# Fitting a minibinder to the helical face of a GAF domain

A surface rich in leucine, alanine and proline offers few side chains for hydrogen bonding. A binder has to cover such nonpolar ground closely while accommodating the charged groups scattered around it. That was the problem posed by this site on a GAF domain-containing protein from Actinomycetes.

Target sequence: MPAGDTTLRPEIAHSWWRSERSGLTPAAPQPRVEPDAVDRRGRLRTAAGPVLAELARQLGETDFCVVLADRAARITELSGGGRALRDRLESLGVVSGGVFLEETTGTNSLATAYELRRGVAVHGEEHYLEPFKRFSCYGHPITHPVTRRLVGVLDITCPSAAGSPLLAPLVARAAS

Starting binder, 68 residues: SEKIKRAVTEDLDKYGDDLKAVSPEAYDYLIKAVNEDKVTKKDLILLRTLLNPIVDPKIKDQLKRNLQ

Structure prediction before any mutation:
């Protein structure tokens, strides 16, 4: 889908293939939002909350929103970003309770990180759903330090124009 | 703009090897931005966030224990 590029990154191309096979069209379906299912007192939220808060504090007045999702691909907490960014994200279901499964939201850094079980950046036009093409997103799985099971995903989302090569390593260090 | 460029250059002089170890791409991006006089305030904020501990080491140790 990226216009003008002759080479798609393999993980993006494969994710687009999976999204199409799930019957998902690029039309703008919003993700399902399940606010009552959010476990605000779970181990993930308790353990990751301080990291989320500190990361948001260090990013300060920037256009970067920090997002935490649990093992069910459900957003449990968001922090940071300006009002304009947060309003735009909320209108697309990027809110506490929003569910970001690849089969329902296509290629994005939240959903695709669960699929790949490794860090993934999704830039602008690489998103499968049209409304998300205005953003660049940088996701990284959070794994249990002993069992190595995926317990969630940490993500930083910004307007596509604000993307930076510094964000992928930043989110990877924060999730580790 | 000149203050920002100087700050990024100083951080690269001090921590360039550490940044390269974390991400050669991030290092190359910042070197290019400095050379082209295109360093932004966002670049400085992101660089300092990346180089500094995101969470106090004591908090991270407790976090790892809580996940067990």
């Amino acid at each position: 889908m990226p216009a003008g590029d002759t080479t798609l990154r393999p993980e993006i191309a494969h994710s687009w293939w999976r999204s199409e096979r799930s019957g998902l069209t690029p039309a703008a379906p919003q993700p399902r939002v399940e606010p009552d299912a959010v476990d605000r007192r779970g181990r993930l939220r308790t353990a990751a909350g301080p990291v989320l808060a500190e990361l948001a504090r260090q990013l300060g007045e920037t256009d970067f929103c920090v997002v935490l999702a649990d093992r069910a691909a459900r957003i449990t907490e968001l922090s940071g970003g300006g009002r304009a960014l947060r309003d735009r994200l909320e209108s697309l279901g990027v809110v506490s309770g929003g569910v970001f499964l690849e089969e329902t939201t296509g290629t994005n850094s939240l959903a695709t990180a669960y699929e790949l079980r490794r860090g993934v950046a999704v830039h602008g036009e690489e998103h499968y759903l049209e409304p998300f093409k205005r953003f660049s997103c940088y996701g990284h799985p959070i794994t249990h330090p002993v069992t190595r099971r995926l317990v969630g995903v940490l993500d930083i989302t910004c307007p596509s124009a604000a993307g930076s090569p510094l964000l992928a390593p930043l989110v990877a260090r924060a999730a580790s | 703009s000149e203050k920002i460029k100087r700050a990024v250059t100083e951080d690269l002089d001090k921590y360039g090897d550490d940044l390269k170890a974390v991400s050669p791409e991030a290092y190359d991006y910042l070197i290019k931005a400095v050379n082209e006089d295109k360093v932004t305030k966002k670049d400085l904020i992101l660089l300092r966030t990346l180089l500094n501990p995101i969470v106090d080491p004591k908090i991270k140790d407790q976090l790892k224990r809580n996940l067990q």

All structures and binding outcomes here were computed, and none was checked by experiment.

At the start, the binder's third helix lay against target Leu59, Phe64, Leu166 and Leu170. Its second helix met target Pro165 and Leu166, and its fourth reached target Ala47 and the His144–Val146 loop. Each step was compared with the parent, the best design up to that point.

## Step 1: I45T/L50Q/K64I

I45T/L50Q/K64I reduced predicted binding. In the parent, binder Ile45 had rested on target Leu59 and Thr62, binder Leu50 on target Pro169 and Leu170, and binder Lys64 on target Pro145. The variant could not be placed reliably. Putting polar groups on two nonpolar patches may have been costly, though the three changes could not be separated.

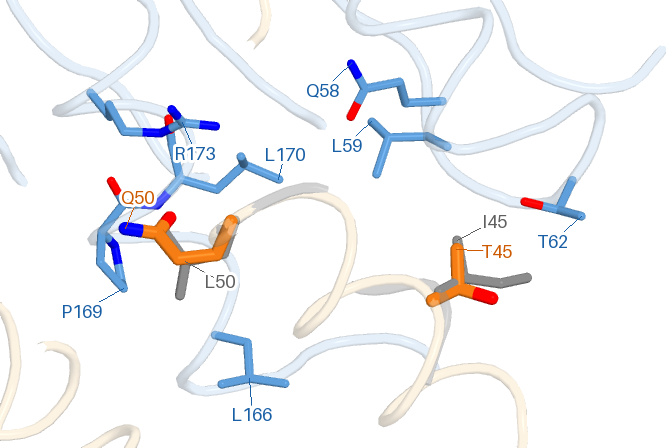
L50Q and I45T near target Leu59, Thr62, Pro169 and Leu170, with old side chains gray, new ones orange and target residues blue. Dashes in these pictures mark polar contacts in a single prediction; only those that persist from model to model count as bonds in the text.

## Step 2: I54D

With I54D, predicted binding improved, and the variant became the parent. Binder Ile54 had contacted target Leu55 and Ala174, whereas the aspartate only grazed target Glu54, a like charge. Binder Gln68 also lost its backbone hydrogen bond to target His144. These contacts did not explain the gain.

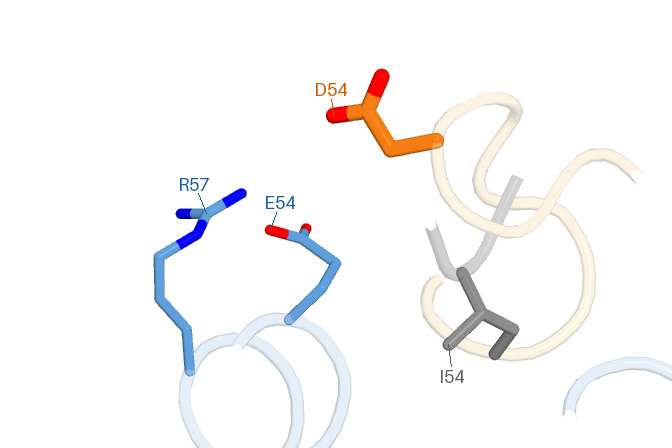
I54D beside target Glu54 and Arg57, with the old binder overlaid on the new pose.

## Step 3: D56N/I59F/K64A

D56N/I59F/K64A improved predicted binding and was carried forward. Binder positions 56 and 59 had made no lasting contact with the target. Now Asn56 hydrogen-bonded to the backbone of target Arg173 and Ala174, while Phe59 settled among target Ala47, Ala48, Val51, Ile142 and Ala175. Binder position 64 stayed at the fringe. Burying an aromatic ring and adding a hydrogen-bond donor were both plausible benefits, but neither was tested alone.

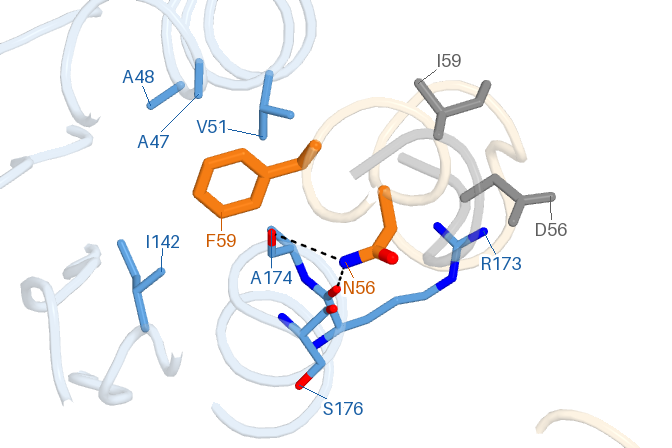
I59F and D56N with target Ala47, Val51, Ile142, Arg173 and Ala174, the old binder overlaid on the new pose.

## Step 4: L30I/D43L/L47V

After L30I/D43L/L47V, predicted binding fell sharply, so the parent stayed. Binder Leu30 had leaned on target Leu166, which binder Asp43 and Leu47 only brushed. No dependable pose emerged for the variant. Isoleucine and valine branch close to the backbone and may have disturbed the packing of the binder's helices.

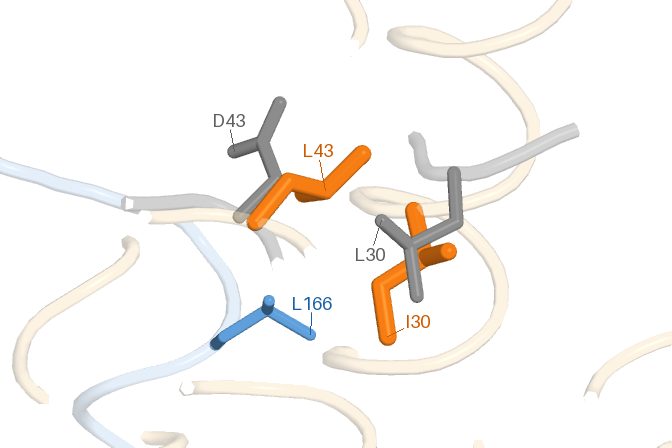
L30I and D43L near target Leu166, with the variant overlaid on the earlier design's pose.

## Step 5: L50F

L50F improved predicted binding and was kept. Like the leucine before it, binder Phe50 contacted target Pro169 and Arg173 and made a backbone hydrogen bond to the arginine, but it gave up target Leu170. Elsewhere, binder Leu19 reached target Leu166 and a couple of hydrogen bonds disappeared. A flat ring can sit well against proline, although these mixed changes offered no clear explanation.

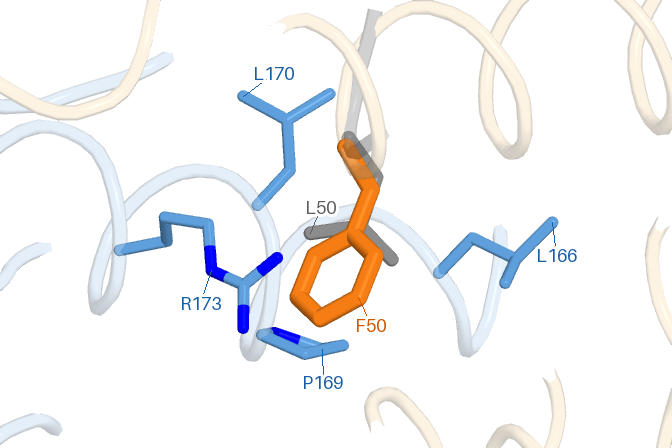
L50F among target Leu166, Pro169, Leu170 and Arg173.

## Step 6: P53V/D54I

P53V/D54I gave a new parent with improved predicted binding. Binder Pro53 had by then lost touch with the target, and binder Asp54 sat close to the like charge of target Glu54. In a shifted pose, Val53 met target Glu54 and Leu55, and the restored Ile54 met target Leu170, Arg173 and Ala174. Binder Asn52 gained a hydrogen bond to target Gln58.

Relief of charge repulsion and added nonpolar contact may both have helped. Since the opposite change at position 54 had been favored in step 2, its best residue probably depended on its neighbors and the pose.

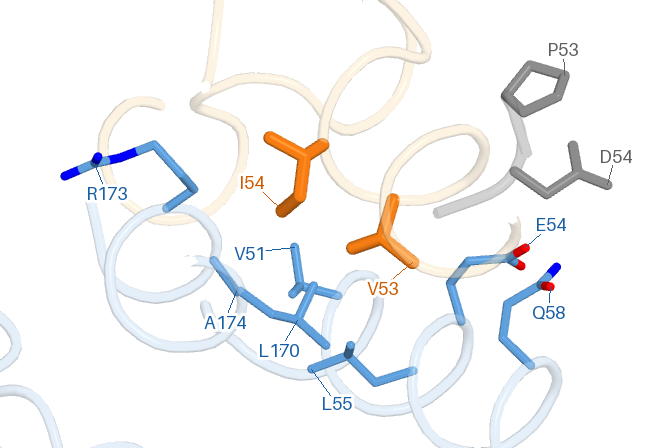
D54I and P53V with target Glu54, Leu55, Leu170, Arg173 and Ala174, the old binder overlaid on the new pose.

## Step 7: L30M

L30M left predicted binding essentially unchanged and was not adopted. Binder Met30 covered target Leu166 as the leucine had, suggesting that a flexible side chain of similar size could do the same job.

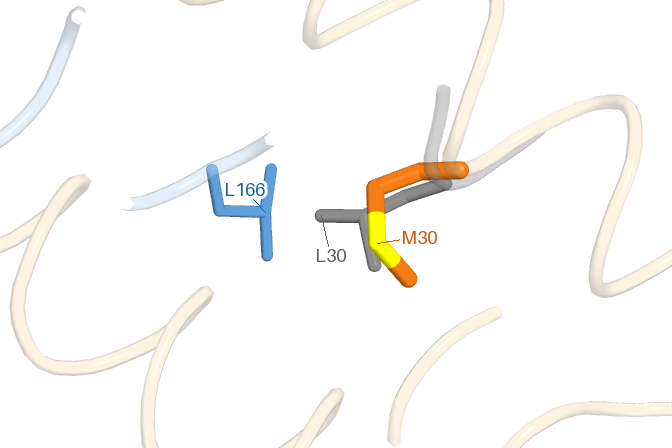
L30M next to target Leu166.

## Step 8: V22Q/V53L/N66Q

Predicted binding was reduced by V22Q/V53L/N66Q, and the parent was retained. Binder position 22 remained marginal. As the pose moved, binder Leu53 reached target Leu170, Arg173 and Ala174, while binder Phe50 and Ile54 lost target Leu170. Binder Gln66 made a backbone hydrogen bond to target Arg43 in place of Asn66's bond to target Ala47. The larger side chains may have displaced useful packing, and a new salt bridge from binder Asp18 to target Arg173 did not make up the loss.

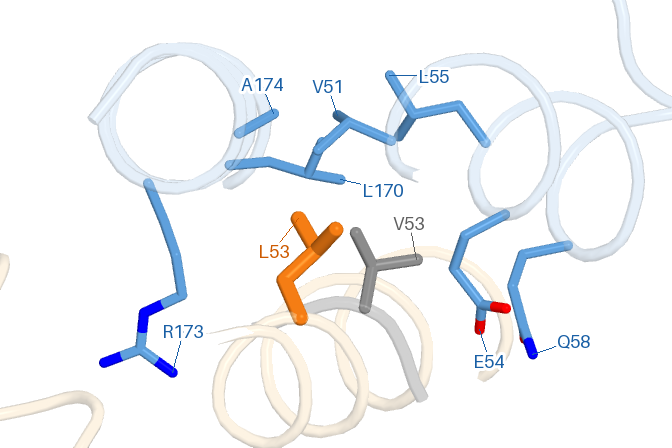
V53L among target Glu54, Leu55, Leu170, Arg173 and Ala174.

## Step 9: F59K/L63M/A64V

F59K/L63M/A64V greatly reduced predicted binding and was dropped. In the parent, binder Phe59 lay on target Pro50, Val51 and Glu54, and binder Leu63 had taken over the patch formed by target Ala47, Ala48, Ile142 and Ala175. None of the three new residues held a contact. A charged lysine on a largely nonpolar surface, or a poorer fit by methionine, could have loosened this end of the binder.

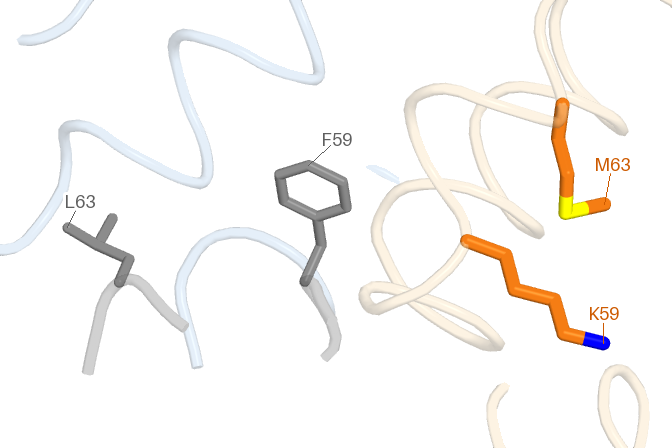
L63M and F59K, with the old binder overlaid on the new pose and no target residue near enough to draw.

## Step 10: F50L

F50L improved predicted binding, making this variant the parent. Both side chains contacted target Pro169 and Leu170, so the differences lay elsewhere. Binder Val22, Ser23 and Glu25 gained contacts with target Arg173, Pro169 and Pro165, respectively, while binder Tyr29 and Val53 lost some. The reversal of step 5 suggested that the smaller leucine better suited the pose adopted in step 6.

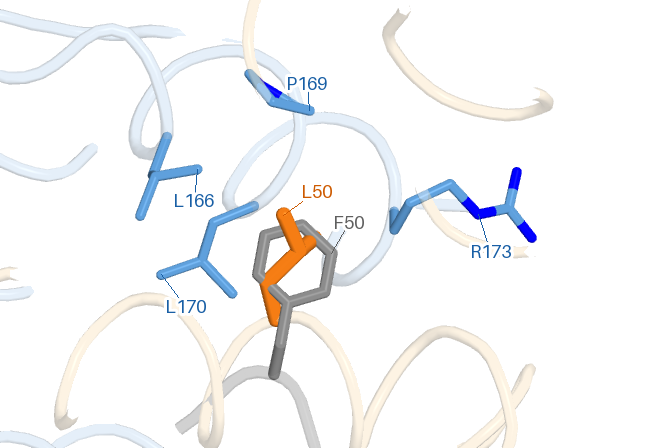
F50L among target Leu166, Pro169, Leu170 and Arg173.

## Step 11: A64T

A64T made no appreciable difference to predicted binding, so alanine stayed. Binder Thr64 kept the contact with target Pro145 and added a hydrogen bond to the backbone of target Ser176. At the edge of an interface, such a bond may do little more than replace one with water.

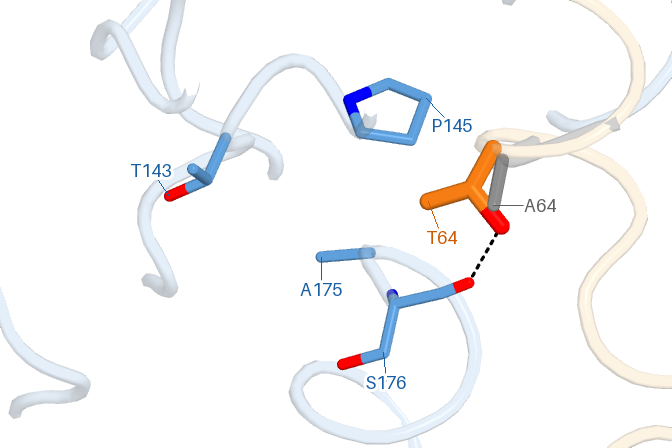
A64T near target Thr143, Pro145, Ala175 and Ser176.

## Step 12: K41R

With K41R, predicted binding was about the same, and the parent stood. Neither lysine nor arginine at binder position 41 engaged the target consistently, and the swap preserved the charge.

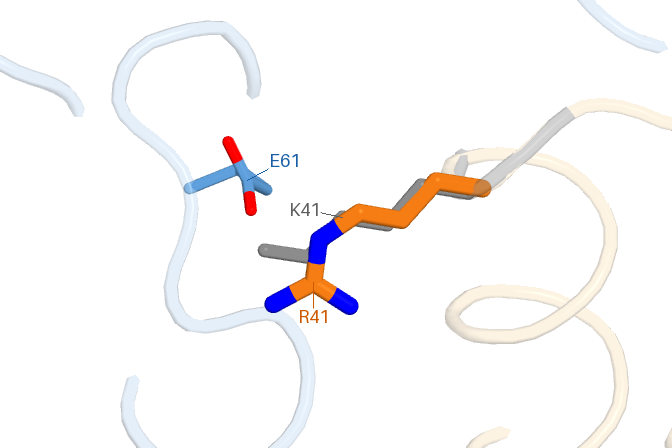
K41R with target Glu61.

## Step 13: L67S

L67S caused a large reduction in predicted binding and was discarded. Binder Leu67 had nestled against target Ala47, His144 and Pro145, with a backbone hydrogen bond to the histidine. Serine kept none of this, and binder Leu63 also lost target Ala47 and Ala48. This lone substitution suggested that the leucine's nonpolar bulk helped hold the fourth helix in place.

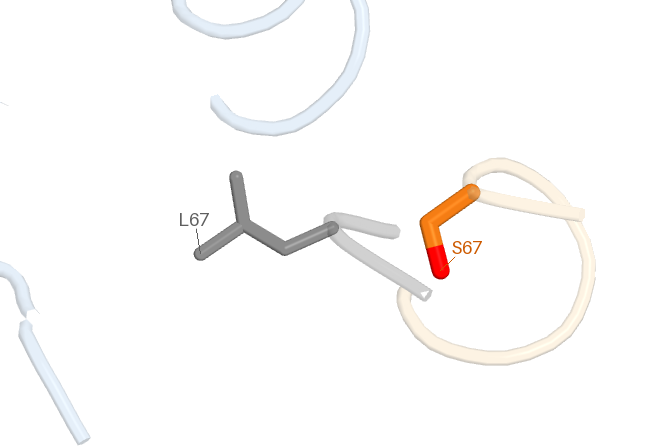
L67S, with the old binder overlaid on the new pose and no target residue within drawing range.

## Step 14: Y29F/I45M/L67V

Y29F/I45M/L67V lowered predicted binding steeply and was not kept. Binder Phe29 still met target Pro165, and binder Met45 held target Leu59 while trading target Thr62 for Phe64. Binder Val67, however, lost the leucine's contacts, and Leu63 again lost some of its own. The resemblance to step 13 suggested that valine, though nonpolar, was too short, but the other substitutions may have contributed.

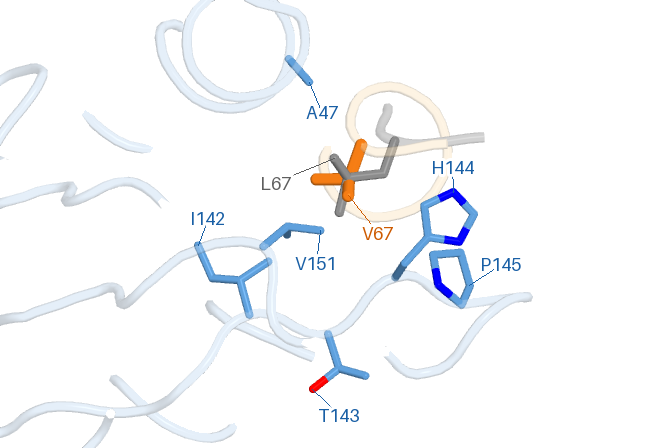
L67V near target Ala47, Ile142, His144 and Pro145.

## Step 15: S23T

Predicted binding held level with S23T, which was not carried forward. Binder Thr23 touched target Pro169 as serine had, while binder Glu25 slipped off target Pro165. The extra methyl group brought no evident benefit.

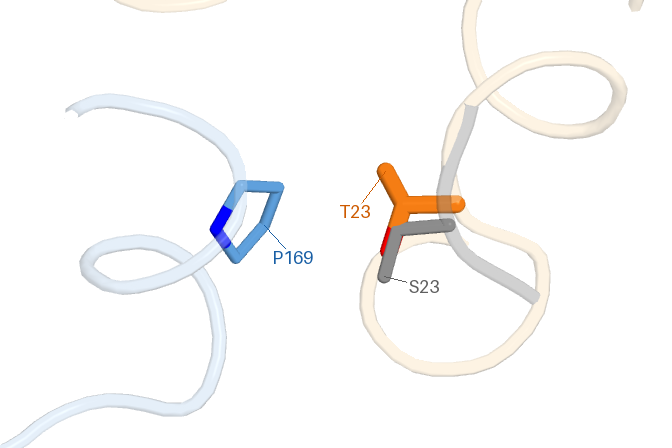
S23T beside target Pro169.

## The resulting design

The best design was the one from step 10: SEKIKRAVTEDLDKYGDDLKAVSPEAYDYLIKAVNEDKVTKKDLILLRTLLNVIVNPKFKDQLARNLQ

It differed from the start by P53V/D56N/I59F/K64A, since positions 50 and 54 had returned to their original residues. Its predicted binding was greatly improved, and its interface was modelled with confidence.

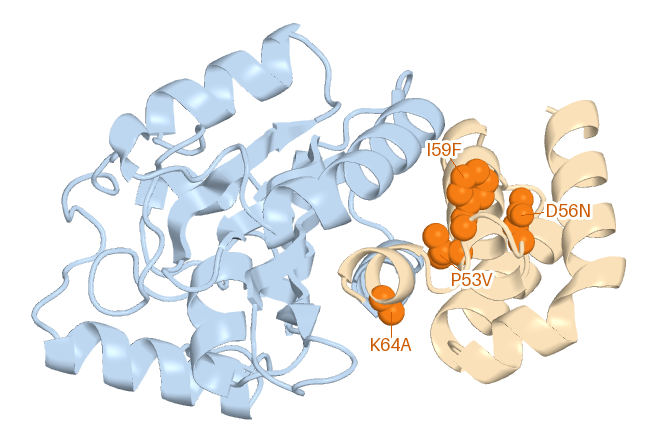
The final complex, with the target pale blue, the binder pale orange and side chains that differ from the start as orange spheres.

## What this target wants from a binder

The predictions favored nonpolar coverage of two regions. In the first, binder Ile45, Leu46, Thr49 and Leu50 spanned target Leu59, Phe64, Leu166, Pro169 and Leu170. Leucine or methionine at binder position 30 served equally well against target Leu166.

In the second, binder Leu63 covered the patch around target Ala47, Val51 and Ile142, and Leu67 met target His144 and Pro145. The evidence for a leucine-sized nonpolar side chain was clearest at position 67. Between the regions, the favored design had Val53 on target Arg173 and Phe59 on target Glu54, though neither was tested alone. Binder Asn52 and Asn66 supplied hydrogen bonds to target Gln58 and the backbone of target Ala47.

The predictions argued against shortening Leu67 and, less directly, against polar or charged replacements for binder Ile45, Leu50 and Phe59. Conservative changes at binder positions 23, 41 and 64 gained nothing. Preferences at positions 50 and 54 reversed as the design changed, so both deserve retesting whenever the pose moves.